Designing a minibinder against an LprI-like domain from Cupriavidus

The surface this binder covers is built almost entirely from helices, with polar and charged side chains scattered among greasy ones. It belongs to a lysozyme inhibitor LprI-like N-terminal domain-containing protein from Cupriavidus, and the binder is a helical minibinder of 91 residues. The structures and every effect on binding described here come from computer prediction, not from measurement.

Target sequence: MIVKHAAALAVLAGACQFANAADCMEQAVTTVQMQSCAQETFDAANAEYAQEYRKLTKVLNARERQQLNASQKSFLEYQRRACELETGRTAGGSIGGVAVQLCQARLTQWRTGELKRLTDCQEGDVSCRRP

Starting binder: GSSSSSAVKLVAIMQILLMIKIVEGSPFSDAEDMVEFMKDLIEDIEEEVDEVDKEDAKEILERVEELIKKVKNPKVKEKLKEAREKVKKVI

Predicted complex (target, then binder):
Amino acid sequence: MIVKHAAALAVLAGACQFANAADCMEQAVTTVQMQSCAQETFDAANAEYAQEYRKLTKVLNARERQQLNASQKSFLEYQRRACELETGRTAGGSIGGVAVQLCQARLTQWRTGELKRLTDCQEGDVSCRRP
Amino acid sequence: GSSSSSAVKLVAIMQILLMIKIVEGSPFSDAEDMVEFMKDLIEDIEEEVDEVDKEDAKEILERVEELIKKVKNPKVKEKLKEAREKVKKVI
């Protein structure tokens, strides 16, 4: 008799709570679930970006850090304008916040990839001597 | 002006939070450039948005106050206090 209730609890706890942020949007069916998932996706993208940004600054000299900061400013301006264009019709209300967070997360994830390429070049990849 | 869309306000807040996260994880000896950039970002955003949500403003202020308490370098601490005052203007 004791075995039956233990199995049911394990299934519920394991299946829903450990989905990564991308998978959680596929499973979301309510506005509240979509909002929570968009927030998780945004937070994860920002955490990875911040880690890669810091990693890159450690291998750059002072002039290169100034160039990185200038490019960062351009990226953030682009992101604001691009996400306003992409989500402007749905930005109001609760569902609008989901779209904005997902737009920012996607562009942040793309930019994170670019920072990783720059870091790899600084760590001795001679093929990265291009402009 | 006051006609900023909800998308612009949300993006701007999220960008400030991103820069705070970058500073939080940085060695304090290296943080001066990042804090200077965060100050510039806040100024640019102040020009684009009139007012932010109180919950977002509280979160930003709390995180900046935590950084001020943790930082030992006087130059970085003073720049963080300047950033704090600029955040208060966005509220």
């Amino acid at each position: 008799m004791i075995v039956k209730h233990a199995a049911a609890l394990a299934v519920l706890a394991g299946a829903c709570q450990f989905a990564n942020a991308a998978d959680c949007m596929e499973q979301a069916v309510t506005t509240v679930q979509m909002q929570s998932c968009a927030q998780e996706t945004f937070d994860a993208a920002n955490a990875e970006y911040a880690q890669e940004y810091r990693k890159l600054t450690k291998v750059l000299n002072a002039r290169e850090r100034q160039q990185l900061n200038a490019s960062q400013k351009s990226f953030l301006e682009y992101q604001r304008r691009a996400c306003e264009l992409e989500t402007g019709r749905t930005a109001g209300g609760s569902i609008g916040g989901v779209a904005v967070q997902l737009c920012q997360a996607r562009l942040t994830q793309w930019r994170t990839g670019e920072l990783k390429r720059l870091t790899d070049c600084q760590e001795g990849d001679v093929s990265c001597r291009r402009p | 002006g006051s006609s900023s869309s909800s998308a612009v306000k949300l993006v701007a807040i999220m960008q400030i939070l991103l820069m705070i996260k970058i500073v939080e994880g940085s060695p304090f000896s290296d943080a001066e450039d990042m804090v200077e950039f965060m100050k510039d970002l806040i100024e640019d955003i102040e020009e684009e948005v009139d007012e932010v949500d109180k919950e977002d403003a509280k979160e930003i202020l709390e995180r900046v106050e935590e950084l001020i308490k943790k930082v030992k370098n006087p130059k970085v601490k003073e720049k963080l206090k300047e950033a704090r005052e600029k955040v208060k203007k966005v509220i």

The binder's first helix runs across the target from Glu84 and Val100 to Tyr49 and Tyr53, while its second lies along Arg65, Lys73 and Leu76. Each mutant is made from the working design, the best so far, and compared with it. All replacements are in the binder.

The first mutant pairs Leu18Gln with Glu59Arg, and predicted binding is stronger. Gln18 keeps the leucine's packing against the target's Asn46 and Tyr49 and adds hydrogen bonds to Gln72 and Thr108, suggesting that an amide suits this partly polar site. Arg59 reaches the target's Gln39 and forms a salt bridge with Asp43, where the glutamate had no steady contact. Either may be responsible, and both enter the working design.

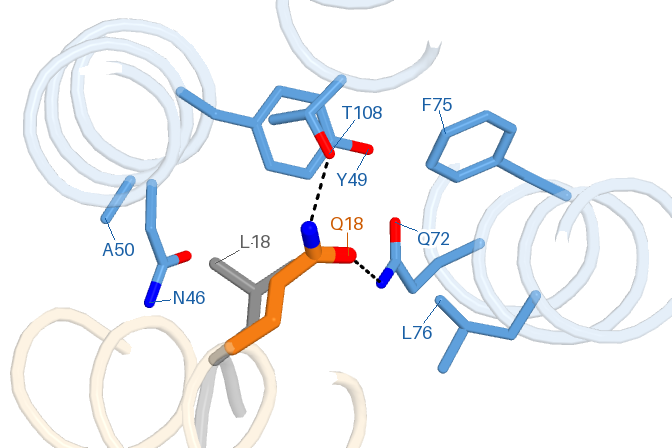
Leu18Gln, with the old side chain in gray, the new one in orange and target residues, including Asn46, Tyr49, Gln72 and Thr108, in blue. Dashes in these pictures mark polar contacts in a single prediction; some don't hold up in repeat predictions, and the text doesn't count them.

With Leu10Tyr, Ala12Gly and Met14Gly, predicted binding is greatly improved. Tyr10 trades the leucine's contact with the target's Gln101 for Gly96 and keeps Gly97 and Val100; glycines leave backbone exposed, which plausibly suits a flat ring. Gly14 gives up most of the methionine's packing on the target's Phe42, Gln101 and Gln104, and position 12 has no steady contact either way. The binder's Ser6 also gains a hydrogen bond to the backbone of the target's Ala91. All three replacements are carried forward.

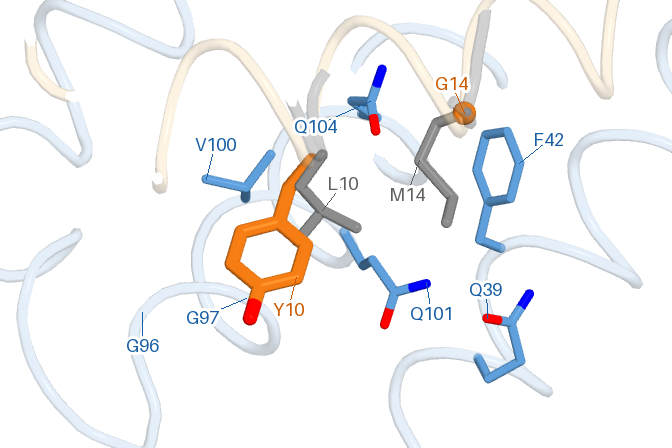
Leu10Tyr and Met14Gly near the target's Phe42, Gly96, Gly97, Val100 and Gln104.

Gln18Met with Gly25Pro is expected to be a much weaker binder. Methionine adds packing on the target's Leu76 but loses the hydrogen bond to Gln72. Pro25 presses on the target's Arg54, though proline tends to disturb a helix, and the binder shifts position. The working design stays as it is.

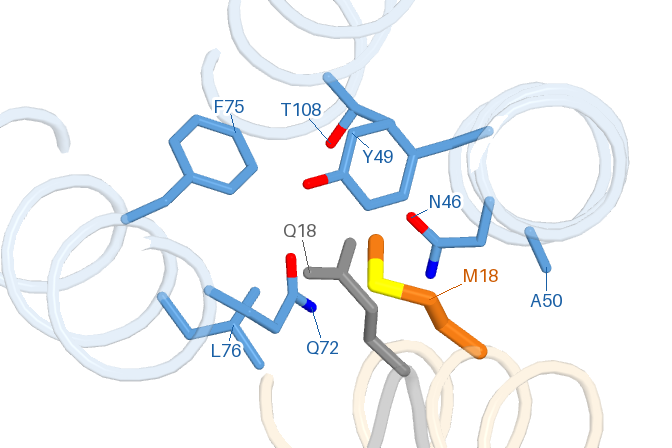
Gln18Met among the target's Asn46, Tyr49, Gln72 and Leu76.

Combining Gln18Asn, Lys21Tyr and Met34Asp reduces predicted binding. Asn18 only grazes the target's Asn46, probably being too short to reach glutamine's other partners. Tyr21 swaps packing on the target's Ala47 and Ala50 for a hydrogen bond from its own backbone to Arg54. Asp34 gains a salt bridge to the target's Arg65 and a hydrogen bond to Asn69, but leaves Gln72, and the binder settles differently.

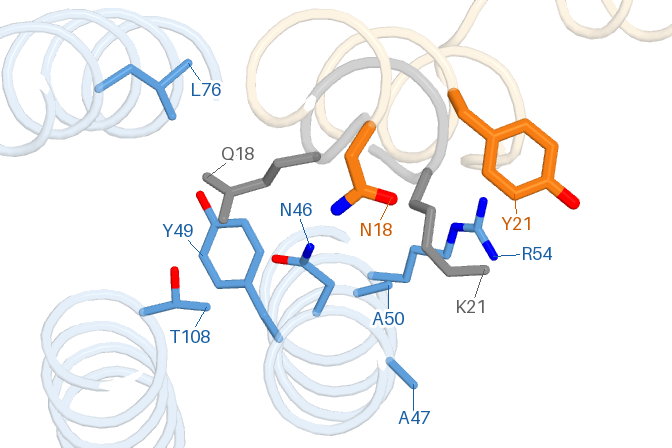
Gln18Asn and Lys21Tyr beside the target's Asn46, Ala47, Ala50 and Arg54.

For Pro27Ser with Phe37Trp, predicted binding is much weaker. Serine loses the loop proline's packing on the target's Thr57 and Arg65. The larger Trp37 keeps the target's Lys73 and Leu76 and adds Gln72, but the salt bridge from the binder's Asp33 to that lysine disappears.

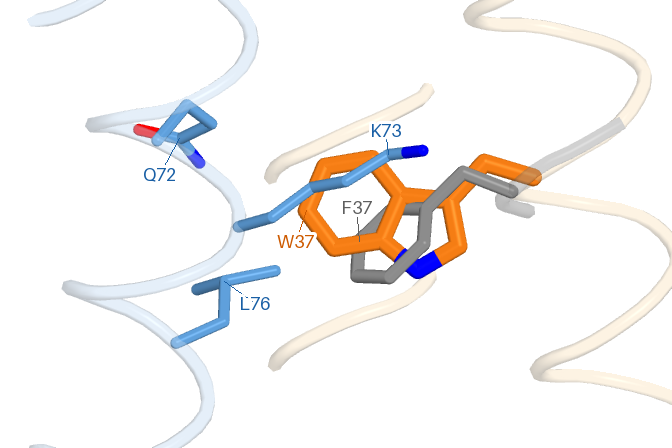
Phe37Trp against the target's Gln72, Lys73 and Leu76.

Val11Ile with Ser29Glu is expected to be a stronger binder. Isoleucine preserves valine's packing on the target's Arg80 and Val100 and its backbone hydrogen bond to Gln104, while also reaching Cys83 and Glu84. Glu29, like the serine, only brushes the target's Arg65. Fuller packing at position 11 seems the likelier cause, though it is not tested alone. Both join the working design.

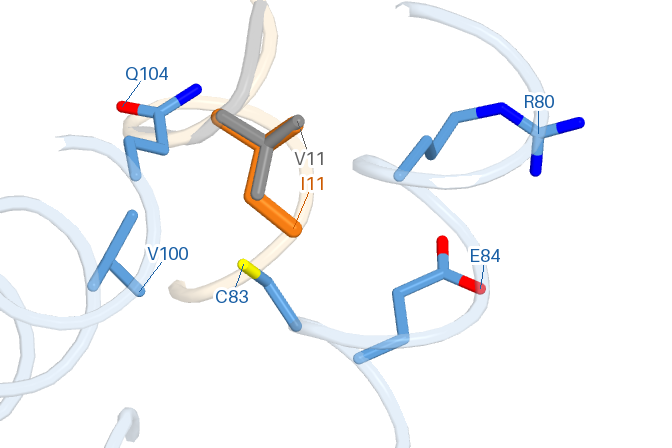
Val11Ile among the target's Arg80, Cys83, Glu84, Val100 and Gln104.

A mutant carrying Ala7Ser, Tyr10Trp and Ile22Met has sharply reduced predicted binding. Trp10 no longer covers the target's Gly96, and Ser7 remains as loosely engaged as the alanine. Met22 adds the target's Tyr49 to Tyr53 and Gln72, but the binder's Met34 loses its hold on Asn69 and Gln72.

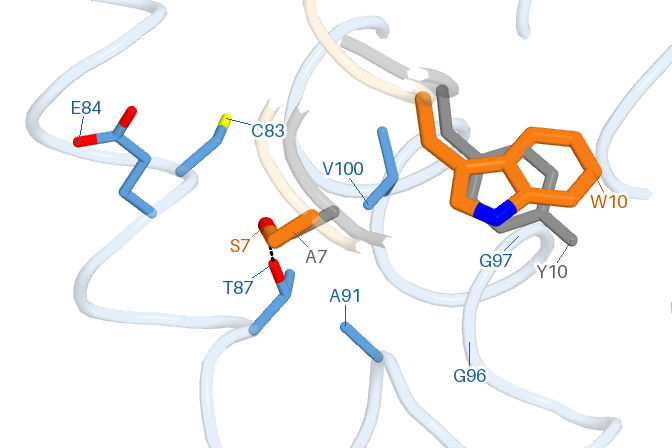
Tyr10Trp and Ala7Ser near the target's Thr87, Ala91, Gly96, Gly97 and Val100.

Ala7Ile, Val8Ser and Met34Asp together make predicted binding far weaker. The new contacts look reasonable: Ile7 packs on the target's Gly96 and Val100, and Ser8 hydrogen-bonds to Arg80. Asp34, however, exchanges methionine's packing for a hydrogen bond to the target's Asn69, and the binder's Asp30 and Asp33 lose their bonds to Asn69 and Lys73. Another negative charge so close to those aspartates may unsettle them.

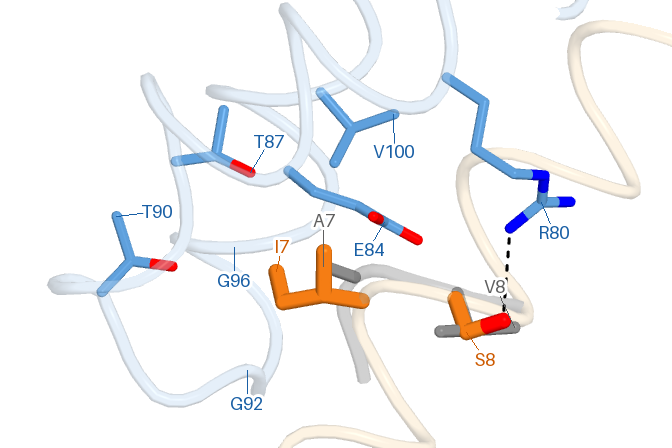
Ala7Ile and Val8Ser near the target's Arg80, Glu84, Gly96 and Val100.

With Ile11Asp, Gly14Pro and Lys21Ile, predicted binding is much weaker, and no reliable bound arrangement emerges. There are no new contacts to read, but putting a charge where isoleucine packed beside the target's Val100 and Glu84, and a proline in mid-helix, are both plausible causes.

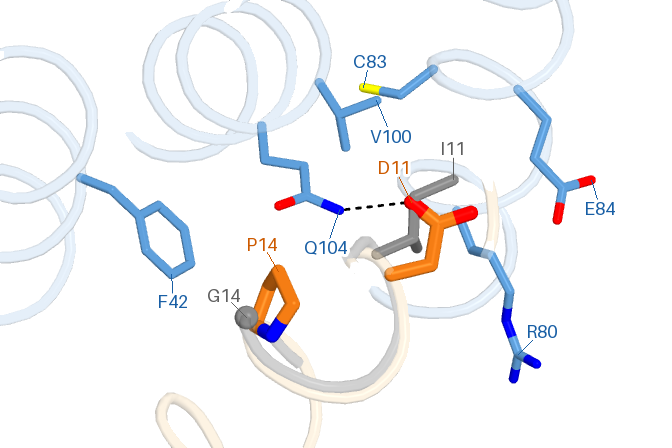
Ile11Asp and Gly14Pro with the target's Phe42, Arg80, Glu84 and Val100.

Tyr10Phe plus Leu41Phe greatly reduces predicted binding. Without the hydroxyl, the ring at position 10 keeps the target's Gly97 and Val100 but loses Gly96, and the binder's Ser6 stops packing on the target's Ala91. Phe41 meets the target's Leu76 more fully than leucine did, so the loss may stem from position 10.

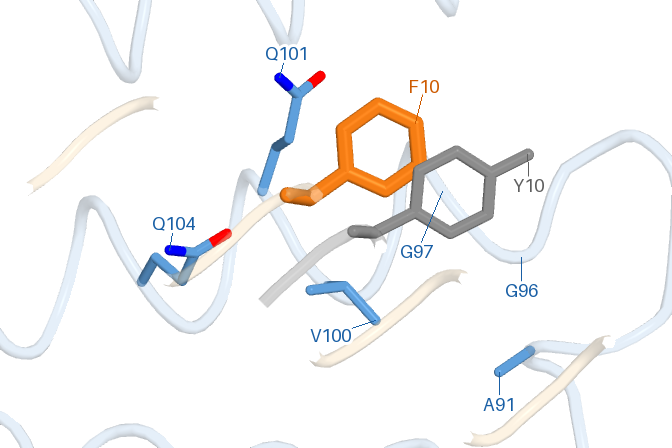
Tyr10Phe beside the target's Ala91, Gly96, Gly97 and Val100.

The mutant with Ala7Ile, Met19Asn and Met34Asp is expected to be a weaker binder. Ile7 packs more widely than alanine, from the target's Glu84 to Val100. Asn19 hydrogen-bonds to the target's Gln72 but gives up methionine's packing there and on Leu76, while Asp34 merely skims Arg65. The binder shifts, and its Asp33 takes over from Asp30 in pairing with that arginine.

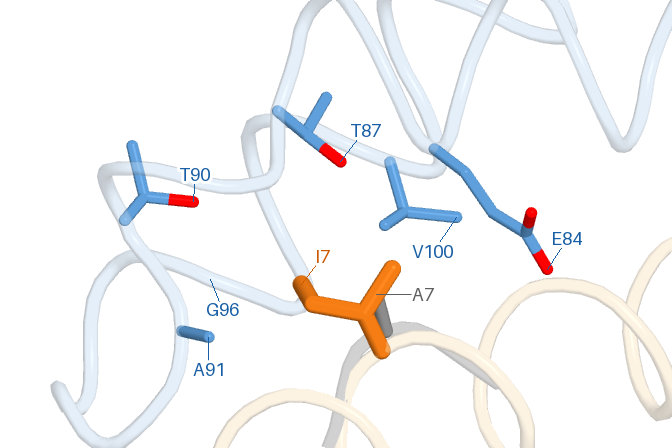
Ala7Ile among the target's Glu84, Ala91, Gly96 and Val100.

Gln18Leu with Phe37Asn leaves predicted binding much weaker. The restored leucine packs on the target's Asn46 and Tyr49 but cannot make glutamine's hydrogen bonds, which in the working design reach Asn46, Gln72 and Thr108. Asn37 leaves the target's Leu76 and bonds to the backbone of Asn69, and the binder again moves.

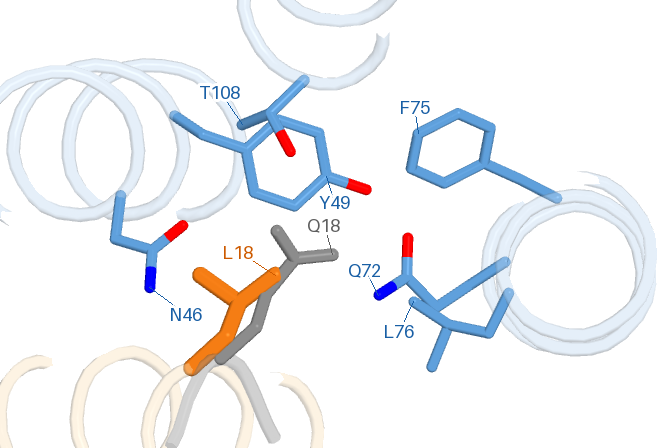
Gln18Leu beside the target's Asn46, Tyr49, Gln72 and Thr108.

With Asp33Tyr and Phe37Asp, predicted binding is essentially unchanged. Tyr33 drops the salt bridge to the target's Lys73, and Asp37 picks it up, at the cost of the ring's contact with Leu76. The lysine seems able to take its acidic partner from either position. The working design keeps Asp33 and Phe37.

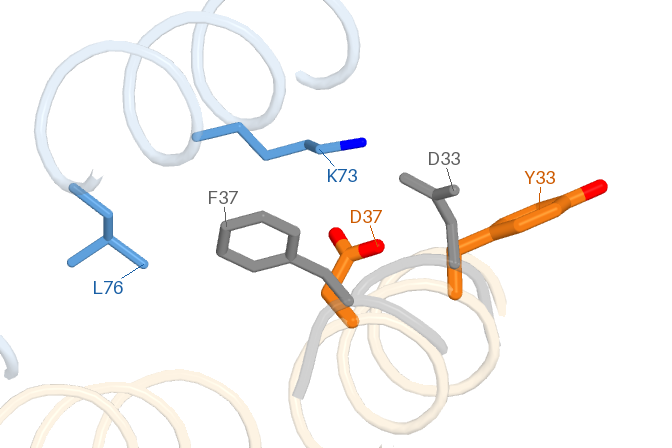
Phe37Asp and Asp33Tyr with the target's Lys73 and Leu76.

Predicted binding falls steeply with Pro27Asp and Arg59Ser. Neither new side chain holds a steady contact, whereas proline rested on the target's Arg65 and arginine on Gln39. As with serine at position 27, the loop may also miss proline's rigidity.

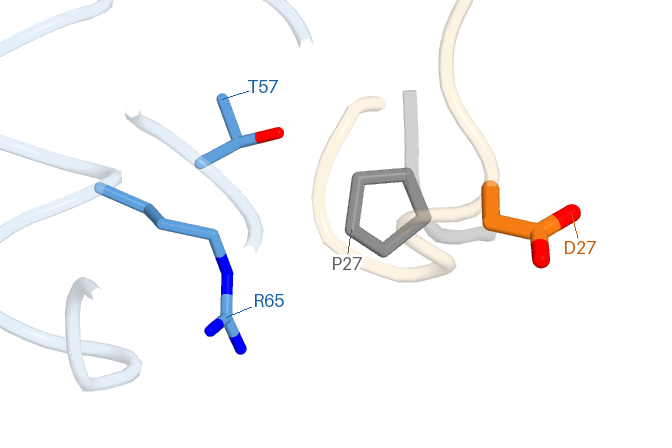
Pro27Asp near the target's Thr57 and Arg65.

Met34Glu with Ile91Ala is expected to be a far weaker binder. Glu34 abandons methionine's packing on the target's Asn69 and Gln72, and the binder's Asp30 and Asp33 lose their bonds to Asn69 and Lys73. The binder's residue 91 has no steady contact before or after, which points toward position 34.

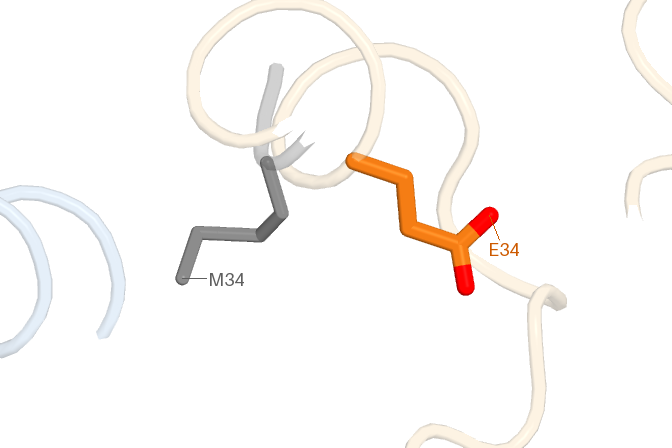
Met34Glu, with the old binder laid onto the new pose and no target residue close enough to be drawn.

For Ser6Trp with Gln18Tyr, predicted binding is greatly reduced, and the binder finds no dependable placement. Both replacements put large rings where smaller polar side chains made hydrogen bonds, serine to the target's Ala91 and glutamine beside Tyr49, so crowding is a reasonable guess.

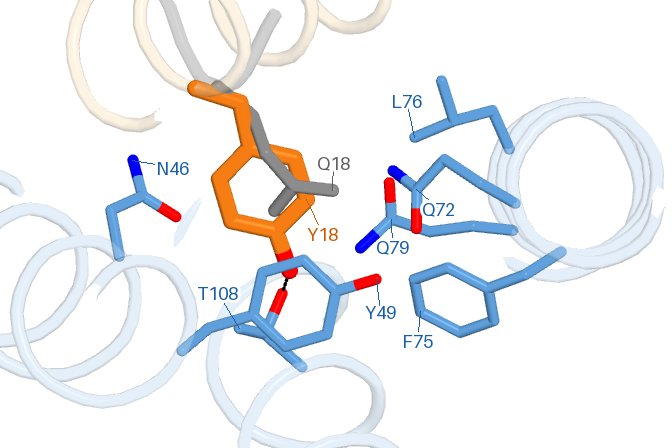
Gln18Tyr among the target's Asn46, Tyr49, Gln72, Leu76 and Thr108.

Tyr10Leu and Asp33Gly make predicted binding much weaker. Leu10 lifts away from the target's Gly96, Gly97 and Val100, just brushing Gln104. Gly33 removes the salt bridge to the target's Lys73, this time with no substitute, and may loosen the second helix.

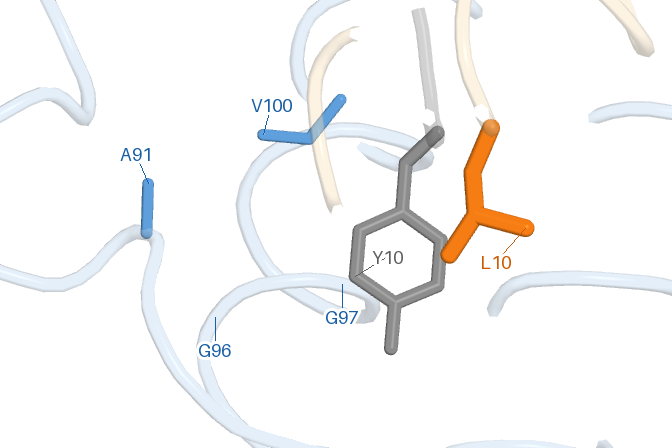
Tyr10Leu near the target's Gly96, Gly97 and Val100.

Leu17Tyr with Gln18Asn also has far weaker predicted binding, with no trustworthy arrangement to inspect. Leu17 only grazed the target's Asn46, and a tyrosine may not fit there; asparagine is again probably too short to stand in for glutamine.

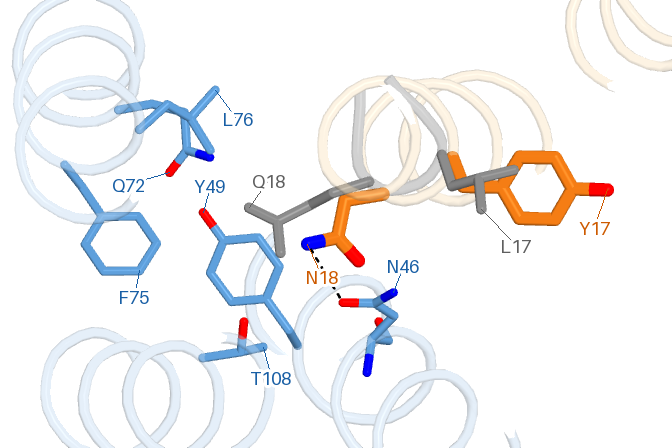
Gln18Asn and Leu17Tyr near the target's Asn46, Tyr49 and Gln72.

With Glu29Ser and Met34Thr, predicted binding is much reduced. Position 29 still just skims the target's Arg65. The short threonine loses the target's Gln72 and hardly reaches Asn69, and the binder's Asp33 parts from Lys73, suggesting that methionine helps seat this helix.

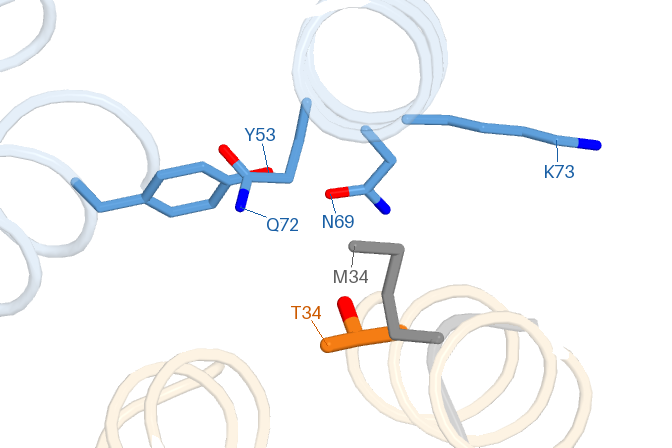
Met34Thr near the target's Tyr53, Asn69, Gln72 and Lys73.

The best design overall carries Leu10Tyr, Val11Ile, Ala12Gly, Met14Gly, Leu18Gln, Ser29Glu and Glu59Arg. Its interface is modelled with confidence, and its predicted binding is far stronger than that of the starting design.

Final binder: GSSSSSAVKYIGIGQILQMIKIVEGSPFEDAEDMVEFMKDLIEDIEEEVDEVDKEDAKRILERVEELIKKVKNPKVKEKLKEAREKVKKVI

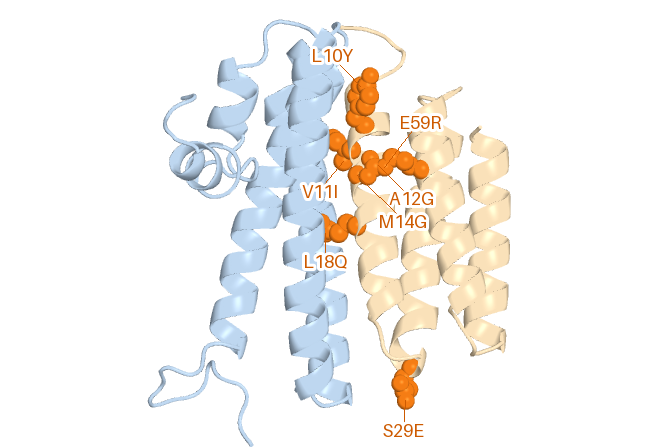
The whole final complex, with the target in pale blue, the binder in pale orange and the side chains that differ from the start as orange spheres.

Every mutant changes several residues at once, so the lessons for single positions are inferences. On the binder's first helix, the predictions favor tyrosine at 10 over the target's Gly96, Gly97 and Val100, isoleucine at 11 between Arg80, Cys83, Glu84 and Val100, and glutamine at 18, long and polar enough to link Asn46, Gln72 and Thr108. The binder's Ser6, Gln15, Met19, Lys21 and Ile22 complete that face, and glycine is accepted at 12 and 14.

Beyond that helix, they favor the binder's Pro27 and Asp30 against the target's Arg65, a long nonpolar methionine at 34 on Asn69 and Gln72, and an acid at 33 or 37 for Lys73. The binder's Arg59 adds a contact with the target's Gln39. They argue against prolines in the first helix, a charge at 11, large rings at 6, 17 or 18, and acidic or short polar side chains at 34. Even close relatives of Tyr10 and Gln18 appear only in mutants with weaker predicted binding, so these sites seem to want a precise match of shape and polarity.